# Computed effects of interface mutations in a nanobody against cadherin-13

The target is a cadherin domain of mouse cadherin-13.

Target sequence, numbered from its first residue: YPDPMMVTKQENISVGSVLLTVNATDPDSLQHQTIRYSIYKDPAGWLSINPINGTVDTTAVLDRESPFVHNSVYTALFLAIDSGNPPATGTGTLLITLEDINDNAPVI

Starting nanobody, numbered sequentially rather than by an antibody scheme: QVQLQESGGGLVQPGGSLRLSCAASGDIDDFILLGWYRQSPGKQRELVATIYFDGVIEHVYSVKGRFTISRENAKNAWYLQMNSLKPEDTGVYYCHALELYGRNSWGQGTQVTVSS

The two are predicted to dock like this:
């Protein structure tokens, strides 16, 4: 299952912004394969994942000063669950590095 | 490894009800799927109902509206309420769990027989 997925974002990006798309495969299945994605641990409740395509969106404004952020990194876990009988699961880690708000863009 | 034990099976008339229980030997808070499967003689074991860690529930079409899966994490248990039972529901029912890192656990099975 997938290696840690990493992305760097400004901490105040809009709610509903796409962060990344995760991907998983089931190398053991001989059956028609369907993967269902779910967020397993999201301590601050900031994230949503599309169960079909693995696209991760924000559901809240990200905050670098949150007690859930450590060394500017927010860590979440996601699952990829296949359609086997019995089903199999893979666990992936999301590492989201949050940059300070860049509000110093040149203004004349 | 967590051990699972079913109870509540038995003989019942068509239209009747049974409640199956699965007791786990350990904490189920981190389990990804809790489920019930059934097997008729000469057939493969089939999914009956599953509850996901996030509360999403799936049923096989033939039991939708008649069977209800539920969980009690504090008791390390989950249940299958079976209503309006039909002869085709006859089989051995197994509880199933999928753990966070992929381990599947199965009970020993409990017989459900629906006959007049």
């Amino acid at each position: 299952y997938p290696d840690p997925m990493m992305v760097t974002k400004q901490e105040n990006i809009s709610v509903g912004s796409v962060l990344l798309t995760v991907n998983a495969t089931d190398p053991d299945s001989l059956q028609h394969q369907t993967i269902r994605y779910s967020i397993y641990k999201d301590p601050a409740g900031w994230l949503s994942i599309n169960p079909i395509n693995g696209t991760v969106d924000t559901t809240a404004v990200l905050d670098r000063e949150s007690p859930f952020v450590h060394n500017s990194v927010y860590t979440a876990l996601f699952l990829a669950i296949d359609s086997g009988n019995p089903p199999a699961t893979g666990t992936g880690t999301l590492l989201i590095t949050l940059e300070d708000i860049n509000d110093n863009a040149p203004v004349i | 490894q967590v051990q699972l034990q079913e109870s509540g099976g038995g003989l019942v008339q068509p239209g009747g009800s049974l409640r199956l229980s699965c007791a786990a030997s350990g904490d189920i808070d981190d389990f990804i799927l809790l489920g019930w499967y059934r097997q008729s003689p000469g057939k493969q074991r089939e999914l009956v109902a599953t509850i996901y860690f996030d509360g999403v529930i799936e049923h096989v079409y033939s039991v939708k509206g008649r069977f209800t899966i539920s969980r009690e994490n504090a008791k390390n248990a989950w249940y299958l309420q079976m209503n309006s039972l039909k002869p085709e529901d006859t089989g051995v029912y197994y509880c199933h769990a999928l753990e966070l890192y992929g381990r599947n656990s199965w009970g020993q099975g409990t017989q459900v027989t629906v006959s007049s």

Every structure and every binding outcome described here is a computational prediction, not a laboratory measurement.

## 1. N104H

If N104H is tested in the starting nanobody, the first parent, it is predicted to come out ahead. Residue 104 lies in CDR3, facing the target's proline-containing loop. In the parent, Asn104 packs against the target's Pro86 and its side chain hydrogen-bonds to the backbone of Pro87. His104 keeps the packing but loses that bond. Nearby, the binder's Tyr37 gains packing on Pro86 and a hydrogen bond to Asn85, while Tyr101 reaches the target's Tyr1. Binder Arg45 loses its backbone hydrogen bond to Asn85, and His96 its packing on Pro87. The aromatic ring of histidine may suit the proline surface well enough to offset the lost bond. The mutation is carried forward.

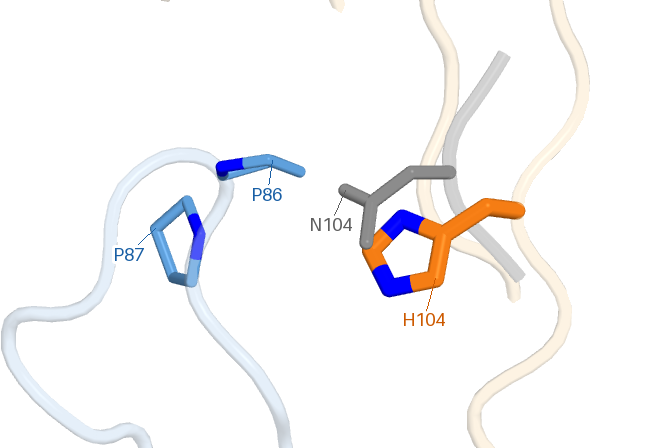
N104H beside the target's Pro86 and Pro87, with the old side chain in gray, the new one in orange and the target's residues in blue. Throughout, dashed lines are the polar contacts of just the one model drawn; the discussion ignores those that don't recur across predictions.

## 2. I32T/Y52K/L100K

In this binder, I32T/Y52K/L100K is predicted to reduce binding severely. The three positions belong to CDR1, CDR2 and CDR3 respectively. In the parent, Ile32 packs on the target's Tyr40, Leu79 and Ile81, and Tyr52 packs on Ile81. Leu100 packs on Tyr40 and also forms a hydrogen bond from its own backbone to Thr91. The mutant's placement on the target is too uncertain for any new contacts to be read. A plausible inference is that one polar and two charged side chains are poor replacements on a largely hydrophobic surface, but the three mutations cannot be separated. The parent still carries only N104H.

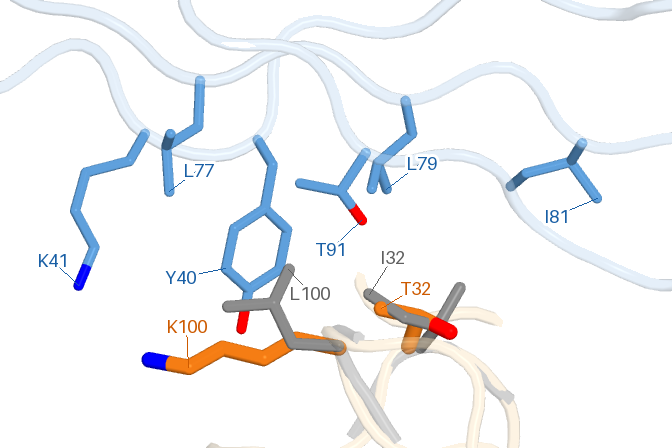
I32T and L100K laid onto the earlier design's pose, near the target's Tyr40, Lys41, Leu77, Leu79, Ile81 and Thr91.

## 3. L33A/Y52F/G102N

Adding L33A/Y52F/G102N to the binder is predicted to make binding much tighter. In CDR1, Leu33 packs on the target's Pro87, whereas Ala33 has no lasting contact. In CDR2, Tyr52 packs on Ile81, and Phe52 covers both Ile81 and Pro87. In CDR3, Gly102 only grazes Thr89, while Asn102 packs on Ala88 and hydrogen-bonds to both the side chain and backbone of Thr89.

Elsewhere, the binder's Asp30 exchanges a hydrogen bond with Tyr40 for a salt bridge with Lys41, Ile32 gains packing on Thr89, and Asp54 gains a hydrogen bond to Ser38. Tyr37 loses its hydrogen bond to Asn85, and Leu98 its packing on Thr89. The new polar side chain at 102 probably helps, since glycine has none to offer, but the gain belongs to the set. All three mutations enter the parent.

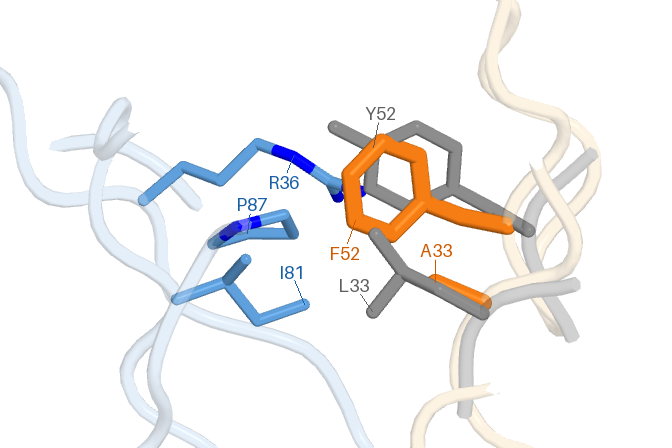
L33A and Y52F near the target's Arg36, Ile81 and Pro87.

## 4. E58K/R103Y

If E58K/R103Y is tested, it is predicted to come out ahead of the parent. Glu58, in CDR2, has no lasting contact with the target. Lys58 hydrogen-bonds through its side chain to the backbone of Ser83 and to Asn85, in the target's loop. Position 103, in CDR3, has no lasting contact as either arginine or tyrosine. Asn102 loses its packing on Ala88. The new hydrogen bonds make Lys58 the likelier contributor, though this mutant alone does not isolate it from Tyr103. Both mutations are carried forward.

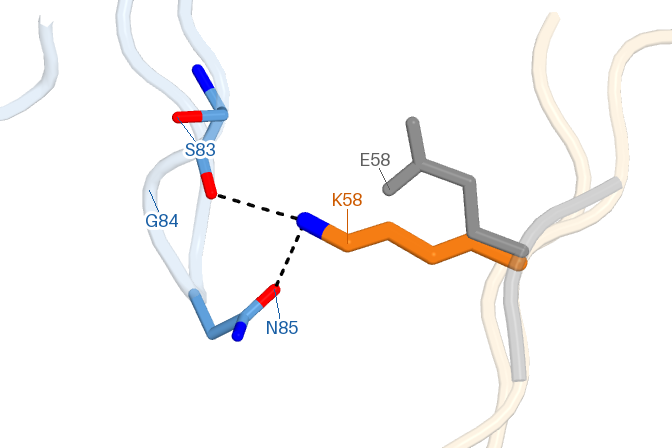
E58K near the target's Ser83, Gly84 and Asn85.

## 5. L98D

In this binder, L98D is predicted to reduce binding severely. Leu98, in CDR3, packs on the target's Pro87 in the parent. Asp98 makes only slight contact with Pro87 and Thr89. Binder Tyr37 also loses packing on Asn85, and His96 and His104 both lose theirs on Pro86. A new hydrogen bond from Lys58 to the backbone of Gly84 does not compensate in the prediction. The likely reason is that a small, negatively charged side chain cannot replace leucine's hydrophobic contact with proline. Leu98 stays in the parent.

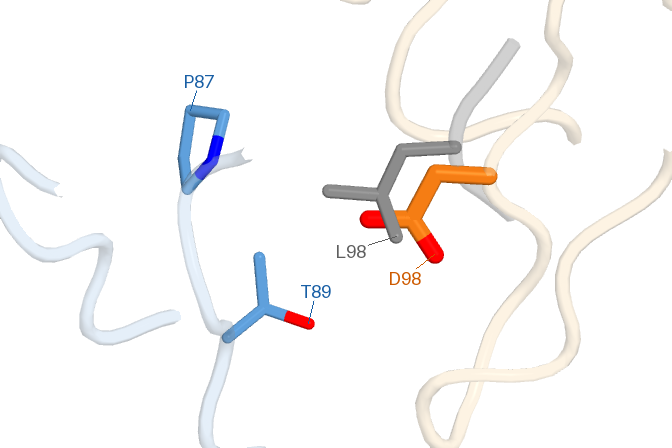
L98D near the target's Pro87 and Thr89.

## 6. K58I

Adding K58I to the binder is predicted to make binding weaker. This mutation returns to CDR2, where the parent's Lys58 hydrogen-bonds to the backbone of Ser83 and to Asn85. Ile58 loses both bonds and only brushes Ser83. Framework residue Leu47 also loses packing on Asn85, although His96 gains packing on Pro87. Isoleucine's side chain cannot form hydrogen bonds, which plausibly accounts for the loss. With Tyr103 unchanged, the comparison supports Lys58 over isoleucine in its own right. The parent keeps the lysine.

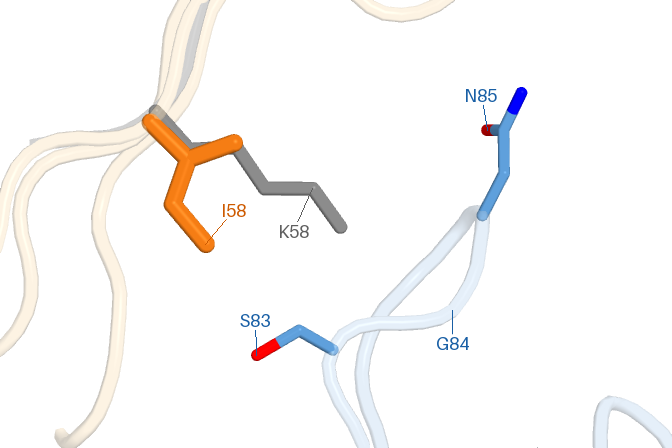
K58I near the target's Ser83, Gly84 and Asn85.

## 7. L100Y/N102R

If L100Y/N102R is tested, it is predicted to fall far behind the parent. Both mutations lie in CDR3. Leu100 packs on the target's Tyr40, and Tyr100 spreads further, over Tyr40, Leu77, Leu79 and Thr91. Asn102 gives up its two hydrogen bonds to Thr89, one to the side chain and one to the backbone, when arginine replaces it. Arg102 instead forms a salt bridge with the target's Asp26. The binder's Ile32 loses its packing on Thr89. Losing the bonds to Thr89 may contribute, but the broader packing and new salt bridge leave the size of the drop unexplained. Neither mutation is retained.

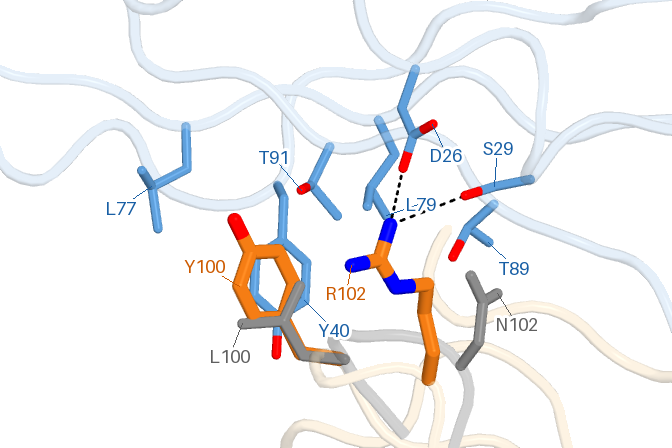
L100Y and N102R near the target's Asp26, Ser29, Tyr40, Leu77, Leu79, Thr89 and Thr91.

## 8. N102T

In this binder, N102T is predicted to reduce binding. The parent's Asn102 forms hydrogen bonds to the side chain and backbone of the target's Thr89. Thr102, at the same CDR3 position, preserves both and adds packing on Ala88. On contacts alone this looks like an equal or better arrangement, so the contacts do not explain the result. Asparagine remains in the parent.

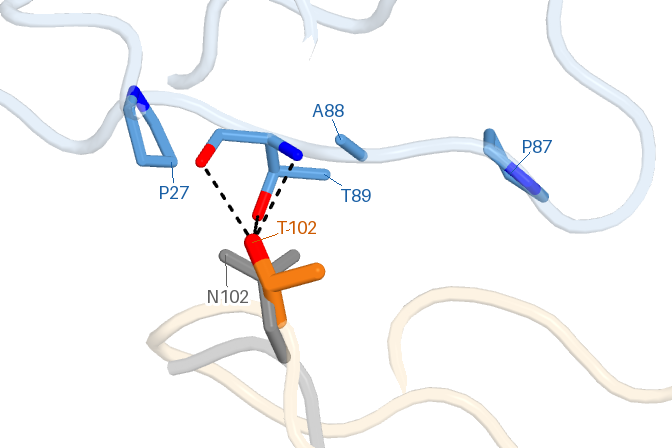
N102T near the target's Pro27, Pro87, Ala88 and Thr89.

## 9. F53Y/L98P

Adding F53Y/L98P to the binder is predicted to make binding much weaker. Phe53, in CDR2, packs across the target's Ser38, Ile39, Tyr40 and Leu79, while Leu98, in CDR3, packs on Pro87. The mutant has no reliably placed complex, so the contacts of Tyr53 and Pro98 remain unknown. Proline restricts the backbone, which could disturb CDR3, but this is only a possibility and the pair does not separate the two effects. The parent keeps Phe53 and Leu98.

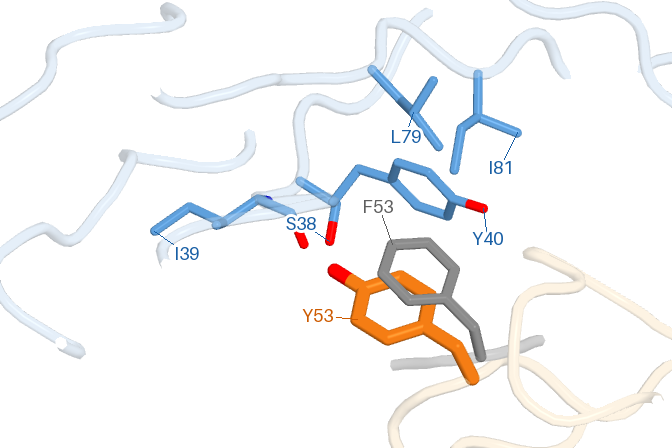
F53Y laid onto the earlier design's pose, near the target's Ser38, Ile39, Tyr40, Leu79 and Ile81.

## 10. L100K

If L100K is tested, it is predicted to fall far behind the parent. Leu100 packs on the target's Tyr40 from CDR3. Lys100 makes only faint contact with Tyr40, Leu77 and Thr91, while neighboring Asn102 gains packing on Ala88. Here the mutation stands alone, so the loss can be assigned to it. Leucine's hydrophobic side chain probably suits this surface better than a charged lysine. The parent is unchanged.

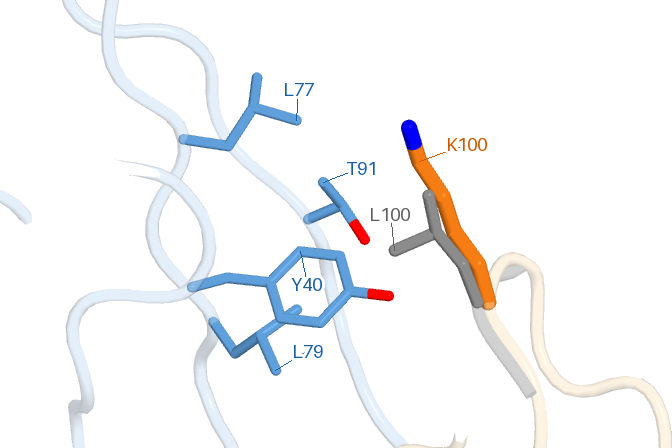
L100K near the target's Tyr40, Leu77, Leu79 and Thr91.

## 11. F53Y/L98V

In this binder, F53Y/L98V is predicted to reduce binding. Phe53 packs on the target's Ser38, Ile39, Tyr40 and Leu79. Tyr53 still packs on Tyr40 and Leu79, and hydrogen-bonds to Ser38 and to the backbone of Ile39. In CDR3, Val98 retains Leu98's packing on Pro87. Valine is smaller than leucine and may fill the site less well, but the contacts show no clear defect and the two mutations remain confounded. Neither enters the parent.

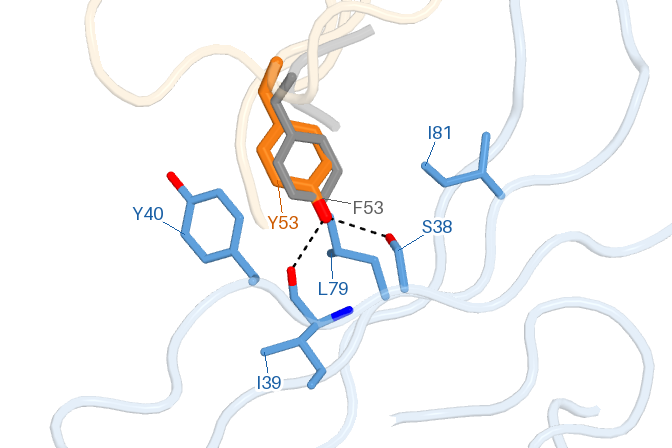
F53Y near the target's Ser38, Ile39, Tyr40, Leu79 and Ile81.

## 12. F53I/L100Y

Adding F53I/L100Y to the binder is predicted to make binding much weaker. In CDR2, Phe53 packs on four target residues, Ser38, Ile39, Tyr40 and Leu79, whereas Ile53 packs only on Tyr40. In CDR3, Tyr100 keeps Leu100's packing on Tyr40 and adds Thr91.

Binder Asp54 loses its hydrogen bond to Ser38, Lys58 its bond to Asn85, and Tyr37 its packing on Asn85. Against these losses, Asp30 gains packing on Tyr40, Ile32 on Ile81, and Phe52 on Ser83. The smaller, non-aromatic isoleucine plausibly covers too little of the surface, although L100Y may also contribute. The parent retains both original residues.

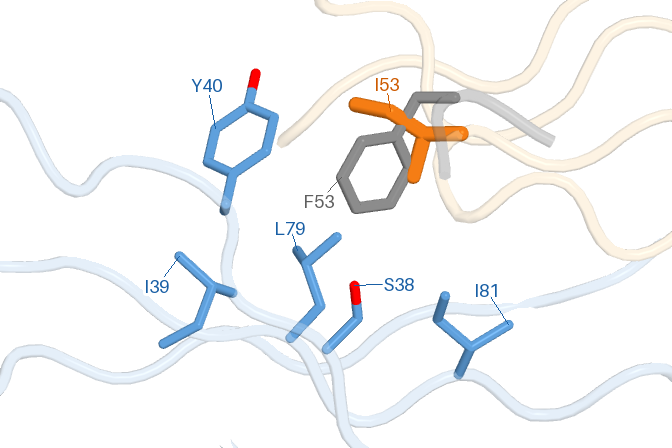
F53I near the target's Ser38, Ile39, Tyr40, Leu79 and Ile81.

## 13. D54H

If D54H is tested, it is predicted to fall far behind the parent. In CDR2, Asp54 forms a salt bridge with the target's Arg36 and a hydrogen bond to Ser38. His54 has neither, and only touches Ser38 lightly. Binder Val56 also loses packing on Arg36, Phe53 on Ile39, and Ile32 on Thr89. Gains appear in CDR3: Leu98 packs on Thr89, Asn102 packs on Ala88, and Tyr101 forms a backbone hydrogen bond to Thr91. The most direct inference is that histidine cannot supply the negative charge that pairs with Arg36. Asp54 stays.

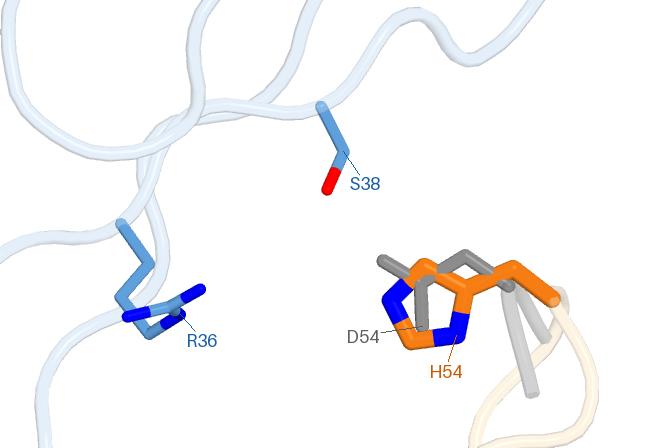
D54H near the target's Arg36 and Ser38.

## 14. L98F/L100Q

In this binder, L98F/L100Q is predicted to reduce binding. Both positions are in CDR3. Leu98 packs on the target's Pro87, and Phe98 extends this packing to Ala88 and Thr89. Leu100 packs on Tyr40, and Gln100 keeps that contact while adding a hydrogen bond to it. Framework residue Trp106 loses its packing on Pro86. That single loss is a weak explanation beside the local gains, so the cause stays open. The parent retains both leucines.

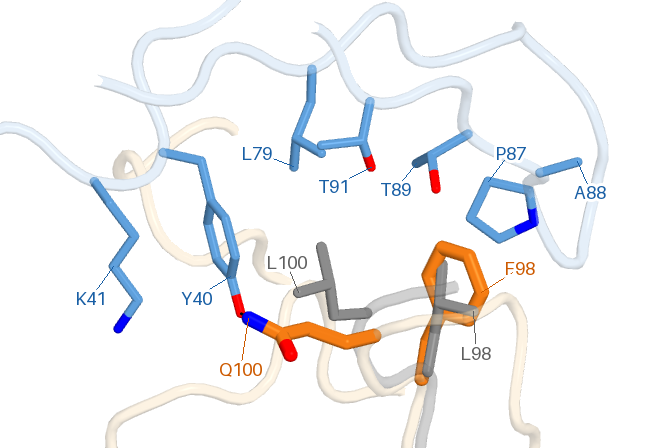
L98F and L100Q near the target's Tyr40, Lys41, Leu79, Pro87, Ala88, Thr89 and Thr91.

## 15. H96D

Adding H96D to the binder is predicted to make binding weaker. His96, in CDR3, packs on the target's Pro86, while Asp96 has no lasting contact. The binder's Ile32 loses packing on Thr89, Tyr37 loses packing on Asn85, and Lys58 loses its hydrogen bond to Asn85. In return, Asn102 packs on Ala88 and His104 hydrogen-bonds to the backbone of Pro87. Aspartate lacks histidine's aromatic ring, which probably makes it a poorer partner for proline. His96 remains in the parent.

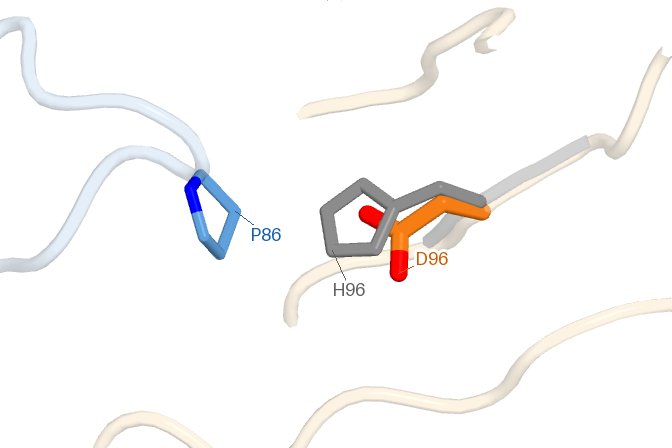
H96D near the target's Pro86.

## 16. F53N

If F53N is tested, it is predicted to fall far behind the parent. Phe53 packs on the target's Ser38, Ile39, Tyr40 and Leu79 from CDR2. Asn53 touches these residues and Ile81 only lightly. Binder Asp54 exchanges its hydrogen bond to Ser38 for packing, and Lys58 loses its bond to Asn85 but packs on Ser83. Asn102 gains packing on Ala88. Asparagine is smaller, polar and non-aromatic, so it probably cannot replace phenylalanine's hydrophobic coverage. The mutation is not carried forward.

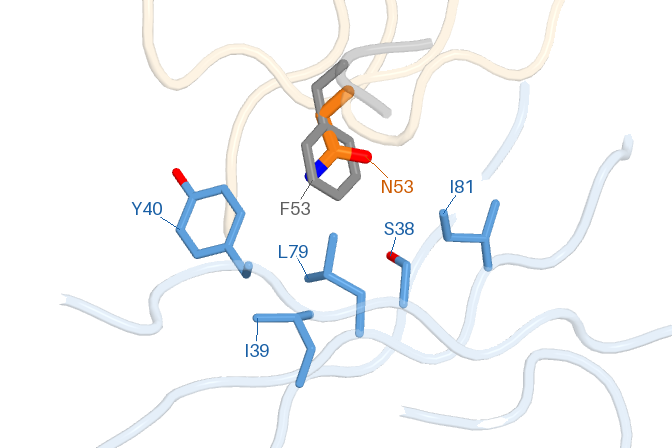
F53N near the target's Ser38, Ile39, Tyr40, Leu79 and Ile81.

## The best predicted design

The overall best is the E58K/R103Y mutant, which also carries N104H and L33A/Y52F/G102N. It is predicted to bind far better than the starting nanobody.

Final nanobody sequence: QVQLQESGGGLVQPGGSLRLSCAASGDIDDFIALGWYRQSPGKQRELVATIFFDGVIKHVYSVKGRFTISRENAKNAWYLQMNSLKPEDTGVYYCHALELYNYHSWGQGTQVTVSS

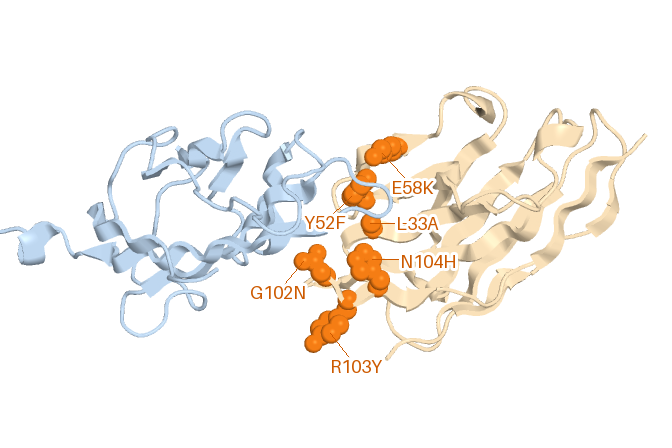
The whole final complex, with the target in pale blue, the binder in pale orange and the side chains that differ from the start as orange spheres.

## What this target favors in a binder

The predictions favor a hydrophobic center flanked by specific polar contacts. At position 53, phenylalanine covers the target's Ser38, Ile39, Tyr40 and Leu79. Asparagine is clearly disfavored there; tyrosine and isoleucine appear only in weaker pairs, so their individual effects are uncertain. Leucine is favored at 100, facing Tyr40, and at 98, facing Pro87. Lysine at 100 and aspartate at 98 are each strongly unfavorable alone. The other replacements at these two positions also accompany weaker predictions, but always with a second mutation.

Around this center, position 54 favors aspartate, whose negative charge pairs with the target's Arg36. Position 58 favors lysine over isoleucine, with hydrogen bonds to Ser83 and Asn85. Position 102 favors asparagine over threonine, even though both bond to Thr89, so matching hydrogen bonds does not guarantee matching predicted affinity. Near Pro86, histidine is favored over aspartate at 96 and over asparagine at 104.

Phe52 and Ala33 belong to a successful set, but their separate contributions are unresolved, as is that of Tyr103, which has no lasting contact. For further designs, the predictions favor preserving the hydrophobic residues at 53, 98 and 100, keeping the charge at 54, and avoiding charged substitutions where leucine meets Tyr40 or Pro87. They also caution against judging a mutation by its contacts alone: several mutants that keep or extend their local contacts are still predicted to bind less well.